Side-chain preferences of a minibinder against a DUF5063 domain-containing protein

The target, a DUF5063 domain-containing protein from Bacillaceae, is represented by this sequence: MESGEVMELAELAKKYCNLVESLASSNVLDELTNIASSLSELYSKVLKLPQVESDSTDIPEVTVSRPKLSFDKYECYWEIFEPYKLEEATCSSLSDDILDIYQDIKKGLLQYEGNEKGEAIWHWHFHFYTHWVNHVVDALHALHSIIQNHQFDVD

The starting design is a minibinder of 89 residues: SRRLREMQRGYKRILILVMRARVRPLTEEEMARIREILAELADDEFETGMEVKRLLNRYLNGGEVSLNEVIAALIFHIRYLNFQIRKAQ

A model of the two together, with the target as the first chain:
Amino acid sequence: MESGEVMELAELAKKYCNLVESLASSNVLDELTNIASSLSELYSKVLKLPQVESDSTDIPEVTVSRPKLSFDKYECYWEIFEPYKLEEATCSSLSDDILDIYQDIKKGLLQYEGNEKGEAIWHWHFHFYTHWVNHVVDALHALHSIIQNHQFDVD
Amino acid sequence: SRRLREMQRGYKRILILVMRARVRPLTEEEMARIREILAELADDEFETGMEVKRLLNRYLNGGEVSLNEVIAALIFHIRYLNFQIRKAQ
Repeated sequence: MESGEVMELAELAKKYCNLVESLASSNVLDELTNIASSLSELYSKVLKLPQVESDSTDIPEVTVSRPKLSFDKYECYWEIFEPYKLEEATCSSLSDDILDIYQDIKKGLLQYEGNEKGEAIWHWHFHFYTHWVNHVVDALHALHSIIQNHQFDVD
Repeated sequence: SRRLREMQRGYKRILILVMRARVRPLTEEEMARIREILAELADDEFETGMEVKRLLNRYLNGGEVSLNEVIAALIFHIRYLNFQIRKAQ
């Protein structure tokens, strides 16, 4: 992988983490477009990451702070676990999506800033496919619905 | 629940080992470790978990199962367990 691609992902990771950390002191509903844009950029960039090897046989447990966040009346939305199967929809938490993504991305970012770039790339790639990629897609669907319903509510 | 998280961790550990087969054959030690973790997951009765165990056993025994099928089944079940963990909260 070229170092430019990794640098770009690290910048996007910083942007997302900073945005999420700032949401605790801002009106979350004013930031919907910024959240959706940041998630879209992360999704696109991680899809292009090369697969790297790790010598680890286990996943280290690292604790990252979980900012307090709520989307009020938009907090619960309907999710189908697998779109190619006929399954009952369930109520999922938009704030959990945002924060689960944040914690996984932040763990990799801490490794990157600690000069462990190979482990950061591996961490982002592995957890993308096993965990946070679905949260990104589900959250984007929910966010799009909110944004589209308020697309023309400008004064 | 705690048991759902333990099961998910077990399948993630298996996936880490199985992913090594994309670039080189698994060692006997790696295959033995996978079998040990599978034994610890014997109480997993979810349909997707039983499918993972079936495919993985066939793969390890040289059956007609591609590596990609095993990886896909593992990822699917790990995602399913995450979904179950969130429902239990």

Helix 1 of the binder lies along a target loop running from Gln51 to Glu61 and beside the helical residues Trp122 and Phe126. Helix 4 faces the target's Phe81, Thr90 and the helical stretch from Tyr129 to His135. Every structure and binding effect described here is computed, and none is measured. Each trial mutates the working design, the highest-ranked binder up to that point, and is compared with it.

The first trial combines p.Ile16Leu and p.Phe76Ile, which are predicted to be tolerated. In helix 1, Ile16 nestles among the target's Asp58, Ile59, Trp122 and Phe126, whereas leucine reaches only Thr57 and Trp122. In helix 4, Ile76 merely grazes the target's Phe81, against which the original ring rested. The binder's Ile75 now meets the target's Tyr129, which may compensate. Neither mutation is kept.

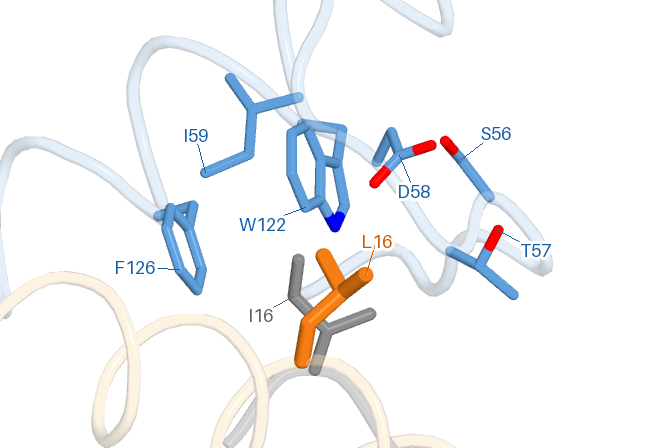
The p.Ile16Leu site near target Ile59, Trp122 and Phe126, with the old side chain in gray, the new in orange and target residues in blue. Only one of the repeated predictions is pictured each time, with dashes for its possible hydrogen bonds; the text counts only contacts that most of the models share.

With p.Tyr80Phe, in helix 4, the rank is essentially unchanged. Either ring lies against the target's Phe81, so the hydroxyl appears dispensable. The working design retains tyrosine.

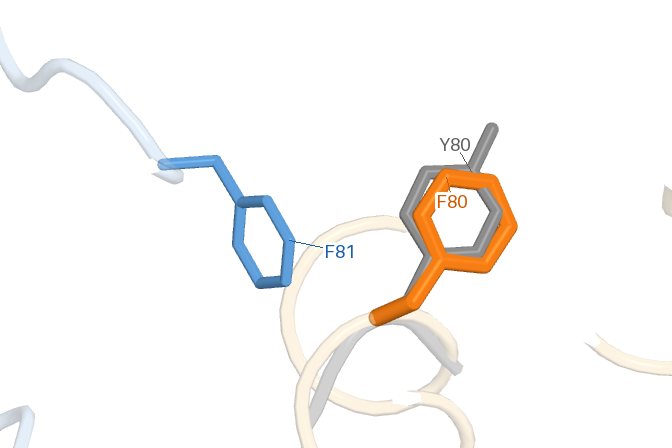
The p.Tyr80Phe mutation beside target Phe81.

The helix 1 mutations p.Leu15Tyr and p.Val23Arg are computed to be neutral together. Tyr15 covers the target's Phe126 as leucine does. Arg23 preserves valine's contact with the target's Glu53 and adds a salt bridge, which may be worth little because water competes for charged groups at a protein surface. Both are set aside.

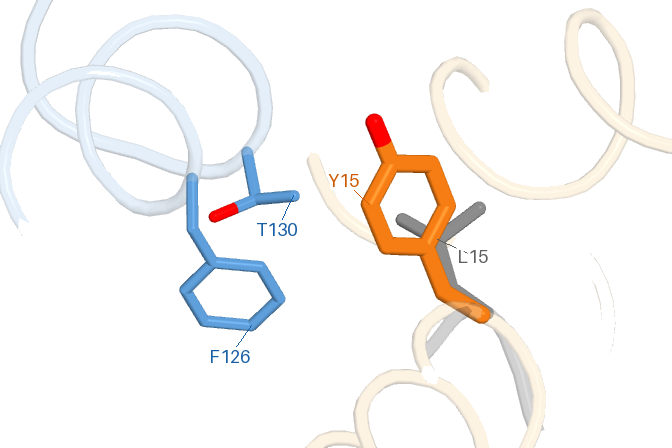
Position 15 in p.Leu15Tyr, with target Phe126 and Thr130.

The next trial brings together p.Arg13Val, p.Leu15Ile, p.Leu17Asn and p.Phe83Tyr, and is predicted to be severely damaging. The variant cannot be placed reliably on the target, so only the old contacts are informative. Arg13 pairs with the target's Asp58, Leu15 touches Phe126, and Phe83, in helix 4, sits against Phe81 and Thr90; Leu17 has no consistent partner. Valine, isoleucine and asparagine all favor helices less than the residues they replace, which could unsettle helix 1, but no single cause can be identified. The set is discarded.

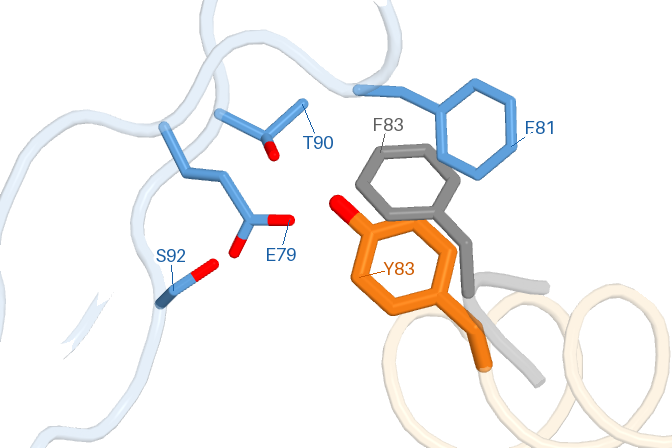
The p.Phe83Tyr variant laid onto the earlier design's pose, with target Glu79, Phe81, Thr90 and Ser92.

A variant carrying p.Leu17Ile, p.Arg20Lys, p.Arg22Phe and p.Asn82Gln ranks about level with the working design. Position 17 still has no lasting contact. Arg20 hydrogen-bonds to the target backbone at Asp55 and Ser56, and lysine does so at Ser54 and Ser56, suggesting that either long donor suits this loop. Phe22 gives up a hydrogen bond to the target's Gln51, while Gln82 in helix 4 settles more closely against His131. These changes may offset one another, and none is adopted.

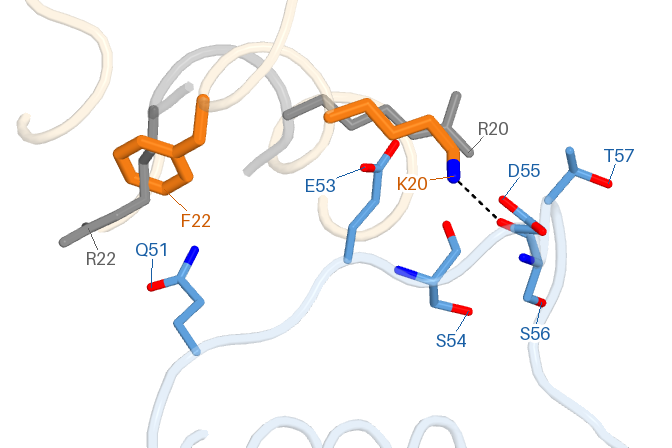
The p.Arg20Lys and p.Arg22Phe mutations along target Gln51 and Glu53 to Thr57.

Pairing p.Ile75Val with p.Arg79Tyr in helix 4 is predicted to weaken binding. The variant has no dependable modelled position. Before mutation, Ile75 only brushes the target's Tyr129, whereas Arg79 lies against Phe81 and Asn134 and hydrogen-bonds to the latter. A rigid ring may fit poorly where a flexible polar chain sat, although valine could also contribute. The pair is dropped.

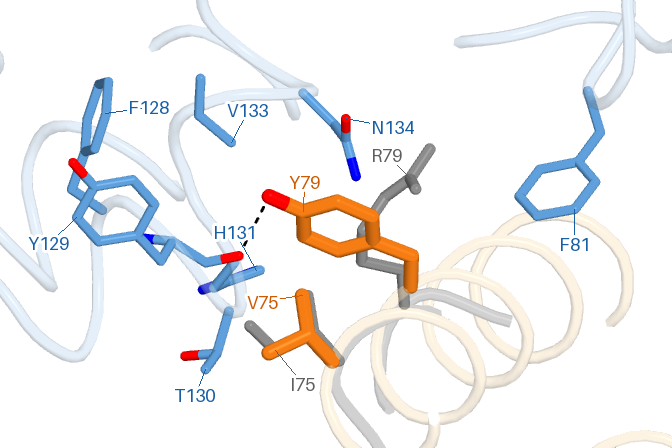
The p.Arg79Tyr and p.Ile75Val mutations near target Phe81, Tyr129 and Asn134.

On its own, p.Arg9Gln is predicted to be tolerated. Arg9, in helix 1, forms a salt bridge with the target's Glu61, whereas glutamine only skims Ile59. The hydrogen bond from the binder's Arg22 to Gln51 also disappears. Neither interaction seems essential, and the working design is unchanged.

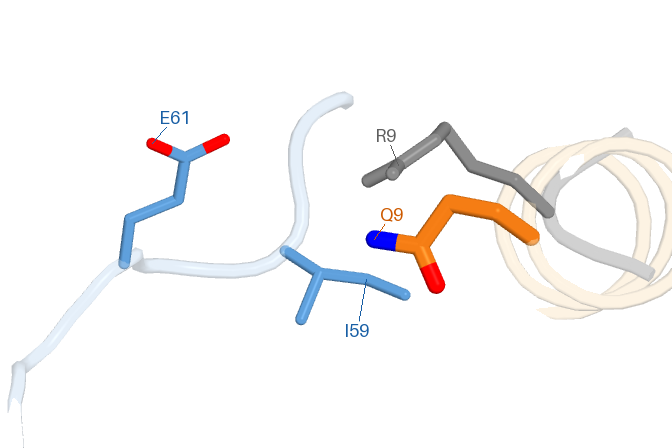
The p.Arg9Gln mutation with target Ile59 and Glu61.

Likewise, p.Arg86His leaves the rank about where it was. From helix 4, Arg86 forms salt bridges with the target's Asp97 and Asp100 and hydrogen bonds with His135 and the Ser93 backbone. Histidine still rests on His135 and hydrogen-bonds to Asp100, while the binder's Asn82 gains a bond to His131. The arginine's network thus appears replaceable, though the mutation is not carried forward.

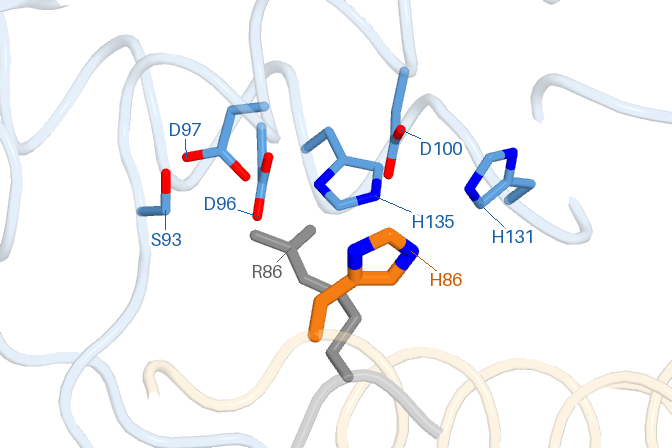
The p.Arg86His mutation among target Ser93, Asp97, Asp100 and His135.

The combination of p.Arg9Tyr and p.Phe76Tyr is computed to be favorable. Tyr9 exchanges the salt bridge to the target's Glu61 for nonpolar contact with Ile59. Tyr76 keeps its ring against the target's Phe81 and gains a hydrogen bond to Glu82, a natural role for the added hydroxyl. The binder's Arg86 also trades its Ser93 bond for a salt bridge with Asp96. Either tyrosine could account for the gain, and both enter the working design.

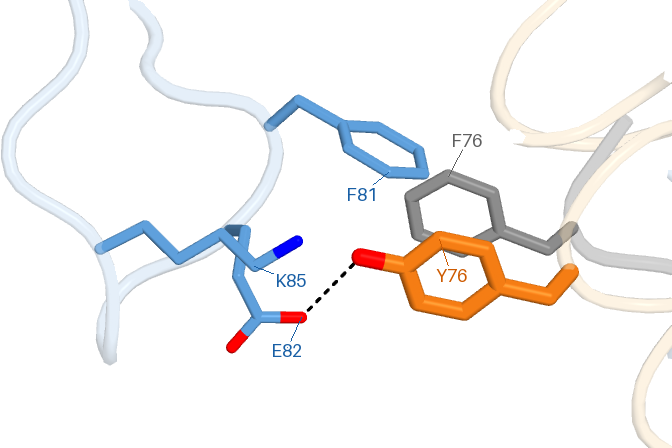
The p.Phe76Tyr mutation beside target Phe81, Glu82 and Lys85.

Introducing p.Ile16Val with p.Arg22Lys is computed to make little difference. Ile16 now touches the target's Thr57, Ile59, Trp122 and Phe126, and the smaller valine holds all but Thr57, preserving the hydrophobic part of the contact. Arg22 is by now only marginally near Gln51, so little is lost when lysine fails to engage the target. Neither is retained.

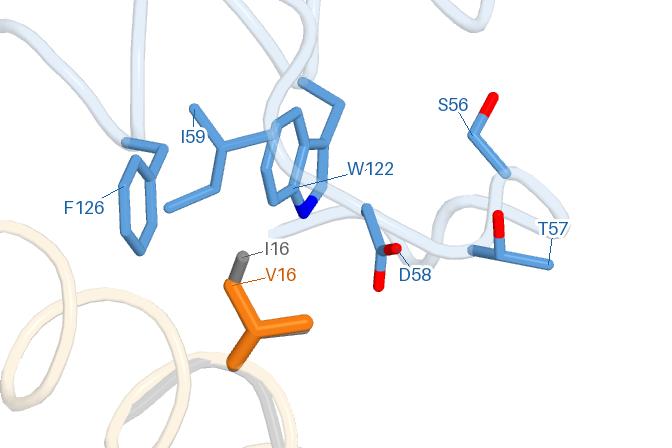
The p.Ile16Val mutation near target Thr57, Ile59, Trp122 and Phe126.

At the same position, p.Ile16Asp alone ranks far lower. No trustworthy binding arrangement emerges. Aspartate would put a charge against the target's Ile59, Trp122 and Phe126, where losing its surrounding water would be costly. Since leucine and valine are accommodated in earlier variants, nonpolar character seems to matter more than exact shape. Isoleucine stays.

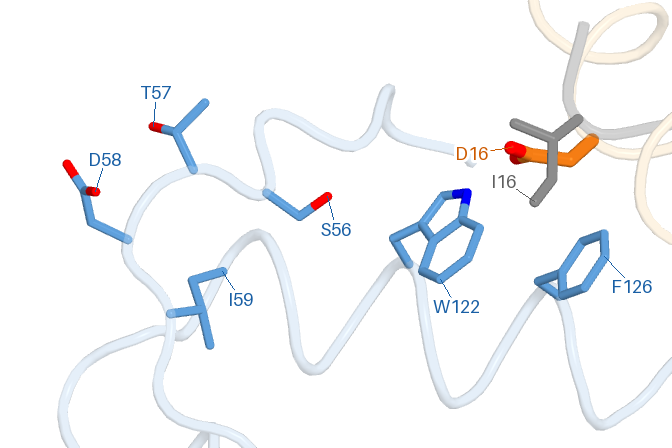
The p.Ile16Asp mutation facing target Ile59, Trp122 and Phe126.

Together, p.Arg79Gln and p.Phe83His are predicted to strengthen binding greatly. Gln79 remains against the target's Phe81 and Asn134, but hydrogen-bonds to the backbone of Tyr129 instead of to Asn134. His83 keeps a ring against the target's Phe81 and Thr90 and turns a simple contact with Glu79 into a hydrogen bond. Nearby, the binder's Arg86 rearranges its salt bridges again. Compact polar side chains plausibly suit this surface because they can both pack and satisfy its polar groups. The individual contributions are unresolved, and both mutations are carried forward.

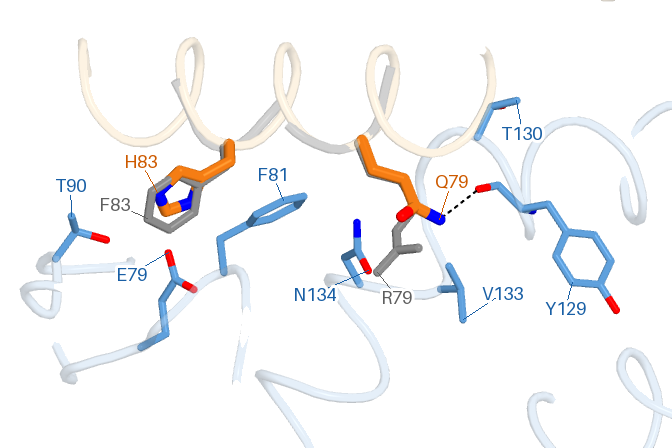
The p.Arg79Gln and p.Phe83His mutations with target Glu79, Phe81, Thr90, Tyr129 and Asn134.

Enlarging helix 1 side chains through p.Lys12Arg and p.Leu15Trp is computed to be unfavorable. Arg12 keeps lysine's contacts with the target's Ile59 and Phe126, and adds Thr130 and a hydrogen bond to His127. Trp15 extends beyond Phe126 to Tyr129 and Thr130. Further polar contacts appear elsewhere, although the binder's Val23 leaves Glu53. This mostly richer interface does not explain the decline, and the pair is rejected.

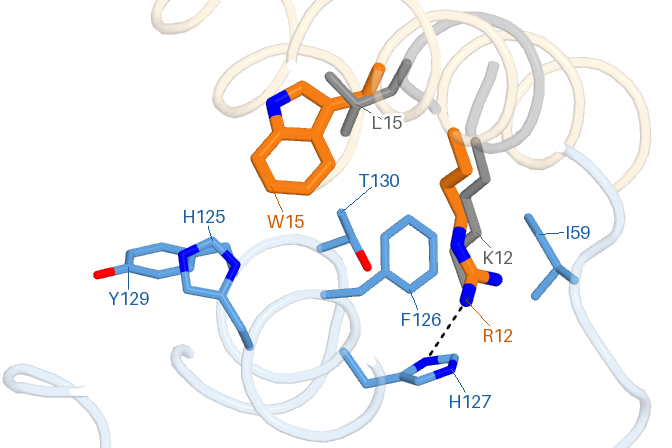
The p.Lys12Arg and p.Leu15Trp mutations near target Ile59, Phe126, His127, Tyr129 and Thr130.

The single mutation p.Ile75His is predicted to be advantageous. Where isoleucine scarcely reaches the target's Tyr129, histidine lies against it, probably because a flat ring complements the aromatic side chain. The binder's Gln79 gains contact with Thr130 and a hydrogen bond to the His131 backbone, and its Met19 meets Phe126. The gain comes despite loss of the salt bridge from Arg13 to the target's Asp58. His75 joins the working design.

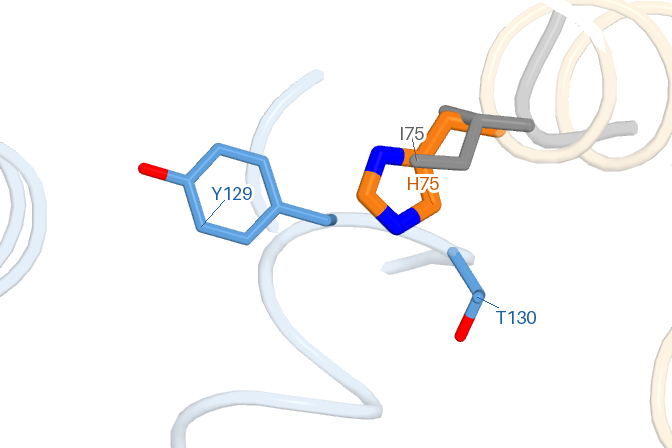
The p.Ile75His mutation beside target Tyr129 and Thr130.

With p.Arg13Gln, p.Ser66Asp, p.Val70Ala and p.Tyr80Phe, the variant ranks higher. Arg13 no longer has a regular partner, whereas glutamine rests against the target's Thr57. The binder's Leu17 also reaches Thr57, Tyr9 hydrogen-bonds to the Ile59 backbone, and Met19 shifts from Phe126 to Gln51, suggesting a closer fit to the target loop. Position 66, in a binder loop, and position 70, in helix 4, make no sustained target contact before or after. Phe80 stays against Phe81, and this change was neutral alone in an earlier background. The whole set is kept, with the credit unassigned.

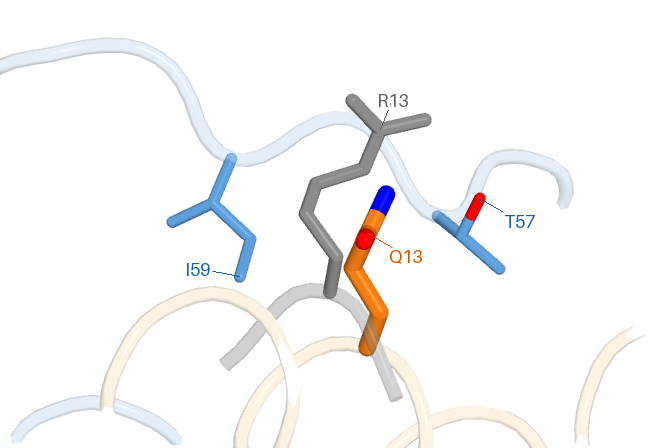
The p.Arg13Gln mutation with target Thr57 and Ile59.

The set p.Tyr9Gln, p.Tyr76Met, p.Ile78Ala and p.Phe80Tyr is predicted to weaken binding. Gln9 loses both the packing and the backbone hydrogen bond at the target's Ile59. Met76 still touches Phe81 but lacks the bond to Glu82. Ala78 offers a smaller surface to Thr130, and Tyr80 remains against Phe81. Helix 1 also loses loop contacts at Gln51, Ser54 and Thr57, although new salt bridges form elsewhere. Removing the tyrosines at 9 and 76 is a plausible but unisolated cause, and the set is not adopted.

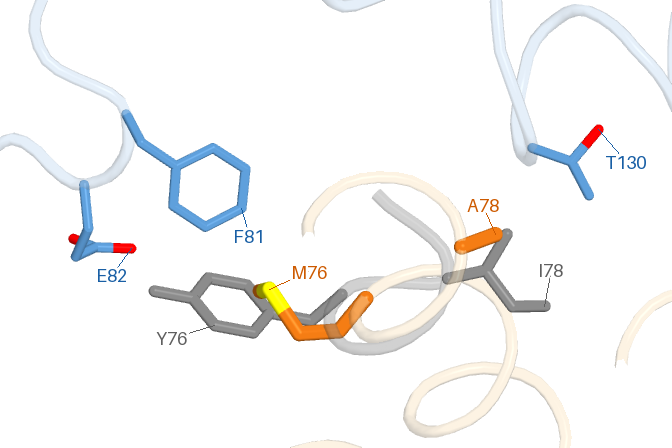
The p.Tyr76Met and p.Ile78Ala mutations near target Phe81, Glu82 and Thr130.

The best design overall carries p.Arg9Tyr, p.Arg13Gln, p.Ser66Asp, p.Val70Ala, p.Ile75His, p.Phe76Tyr, p.Arg79Gln, p.Tyr80Phe and p.Phe83His. It ranks far higher than the start, and its interface is predicted with confidence.

Its sequence is: SRRLREMQYGYKQILILVMRARVRPLTEEEMARIREILAELADDEFETGMEVKRLLNRYLNGGEVDLNEAIAALHYHIQFLNHQIRKAQ

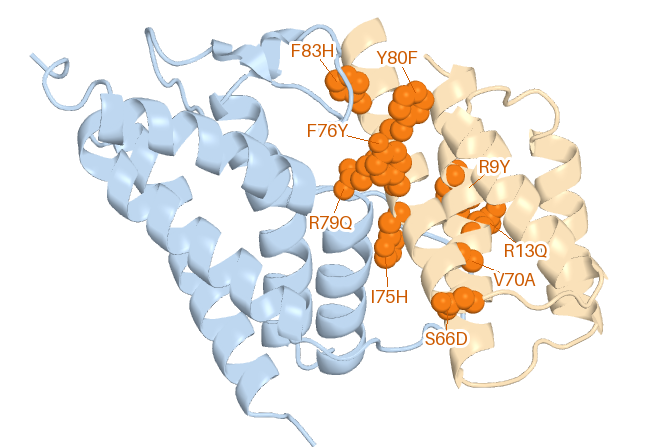
The final complex, with the target in pale blue, the binder in pale orange and side chains that differ from the start as orange spheres.

On helix 1, the predictions favor a nonpolar side chain at position 16 against the target's Ile59, Trp122 and Phe126, flanked by Lys12 and by leucine or tyrosine at 15. Along the target loop they favor Tyr9 and Gln13, and accept arginine or lysine at 20 as a donor to the backbone. On helix 4, they favor histidine at 75 against the target's Tyr129, and rings at 76 and 80 against Phe81, with Tyr76 also reaching Glu82. The largest computed gain comes from the pairing of Gln79, which bonds to the target's Tyr129 to Asn134 stretch, with His83, which bonds to Glu79. Among these preferences, only those at 16, 75 and 80 are tested by single mutations.

The predictions argue most clearly against aspartate at 16, and more tentatively against added bulk at 12 and 15 together or tyrosine at 79 paired with valine at 75. The salt bridges examined at 9, 13, 23 and 86 appear to count for little. What the predictions favor for this target is close packing on its aromatic and aliphatic residues, supported by well-placed hydrogen bonds from uncharged side chains.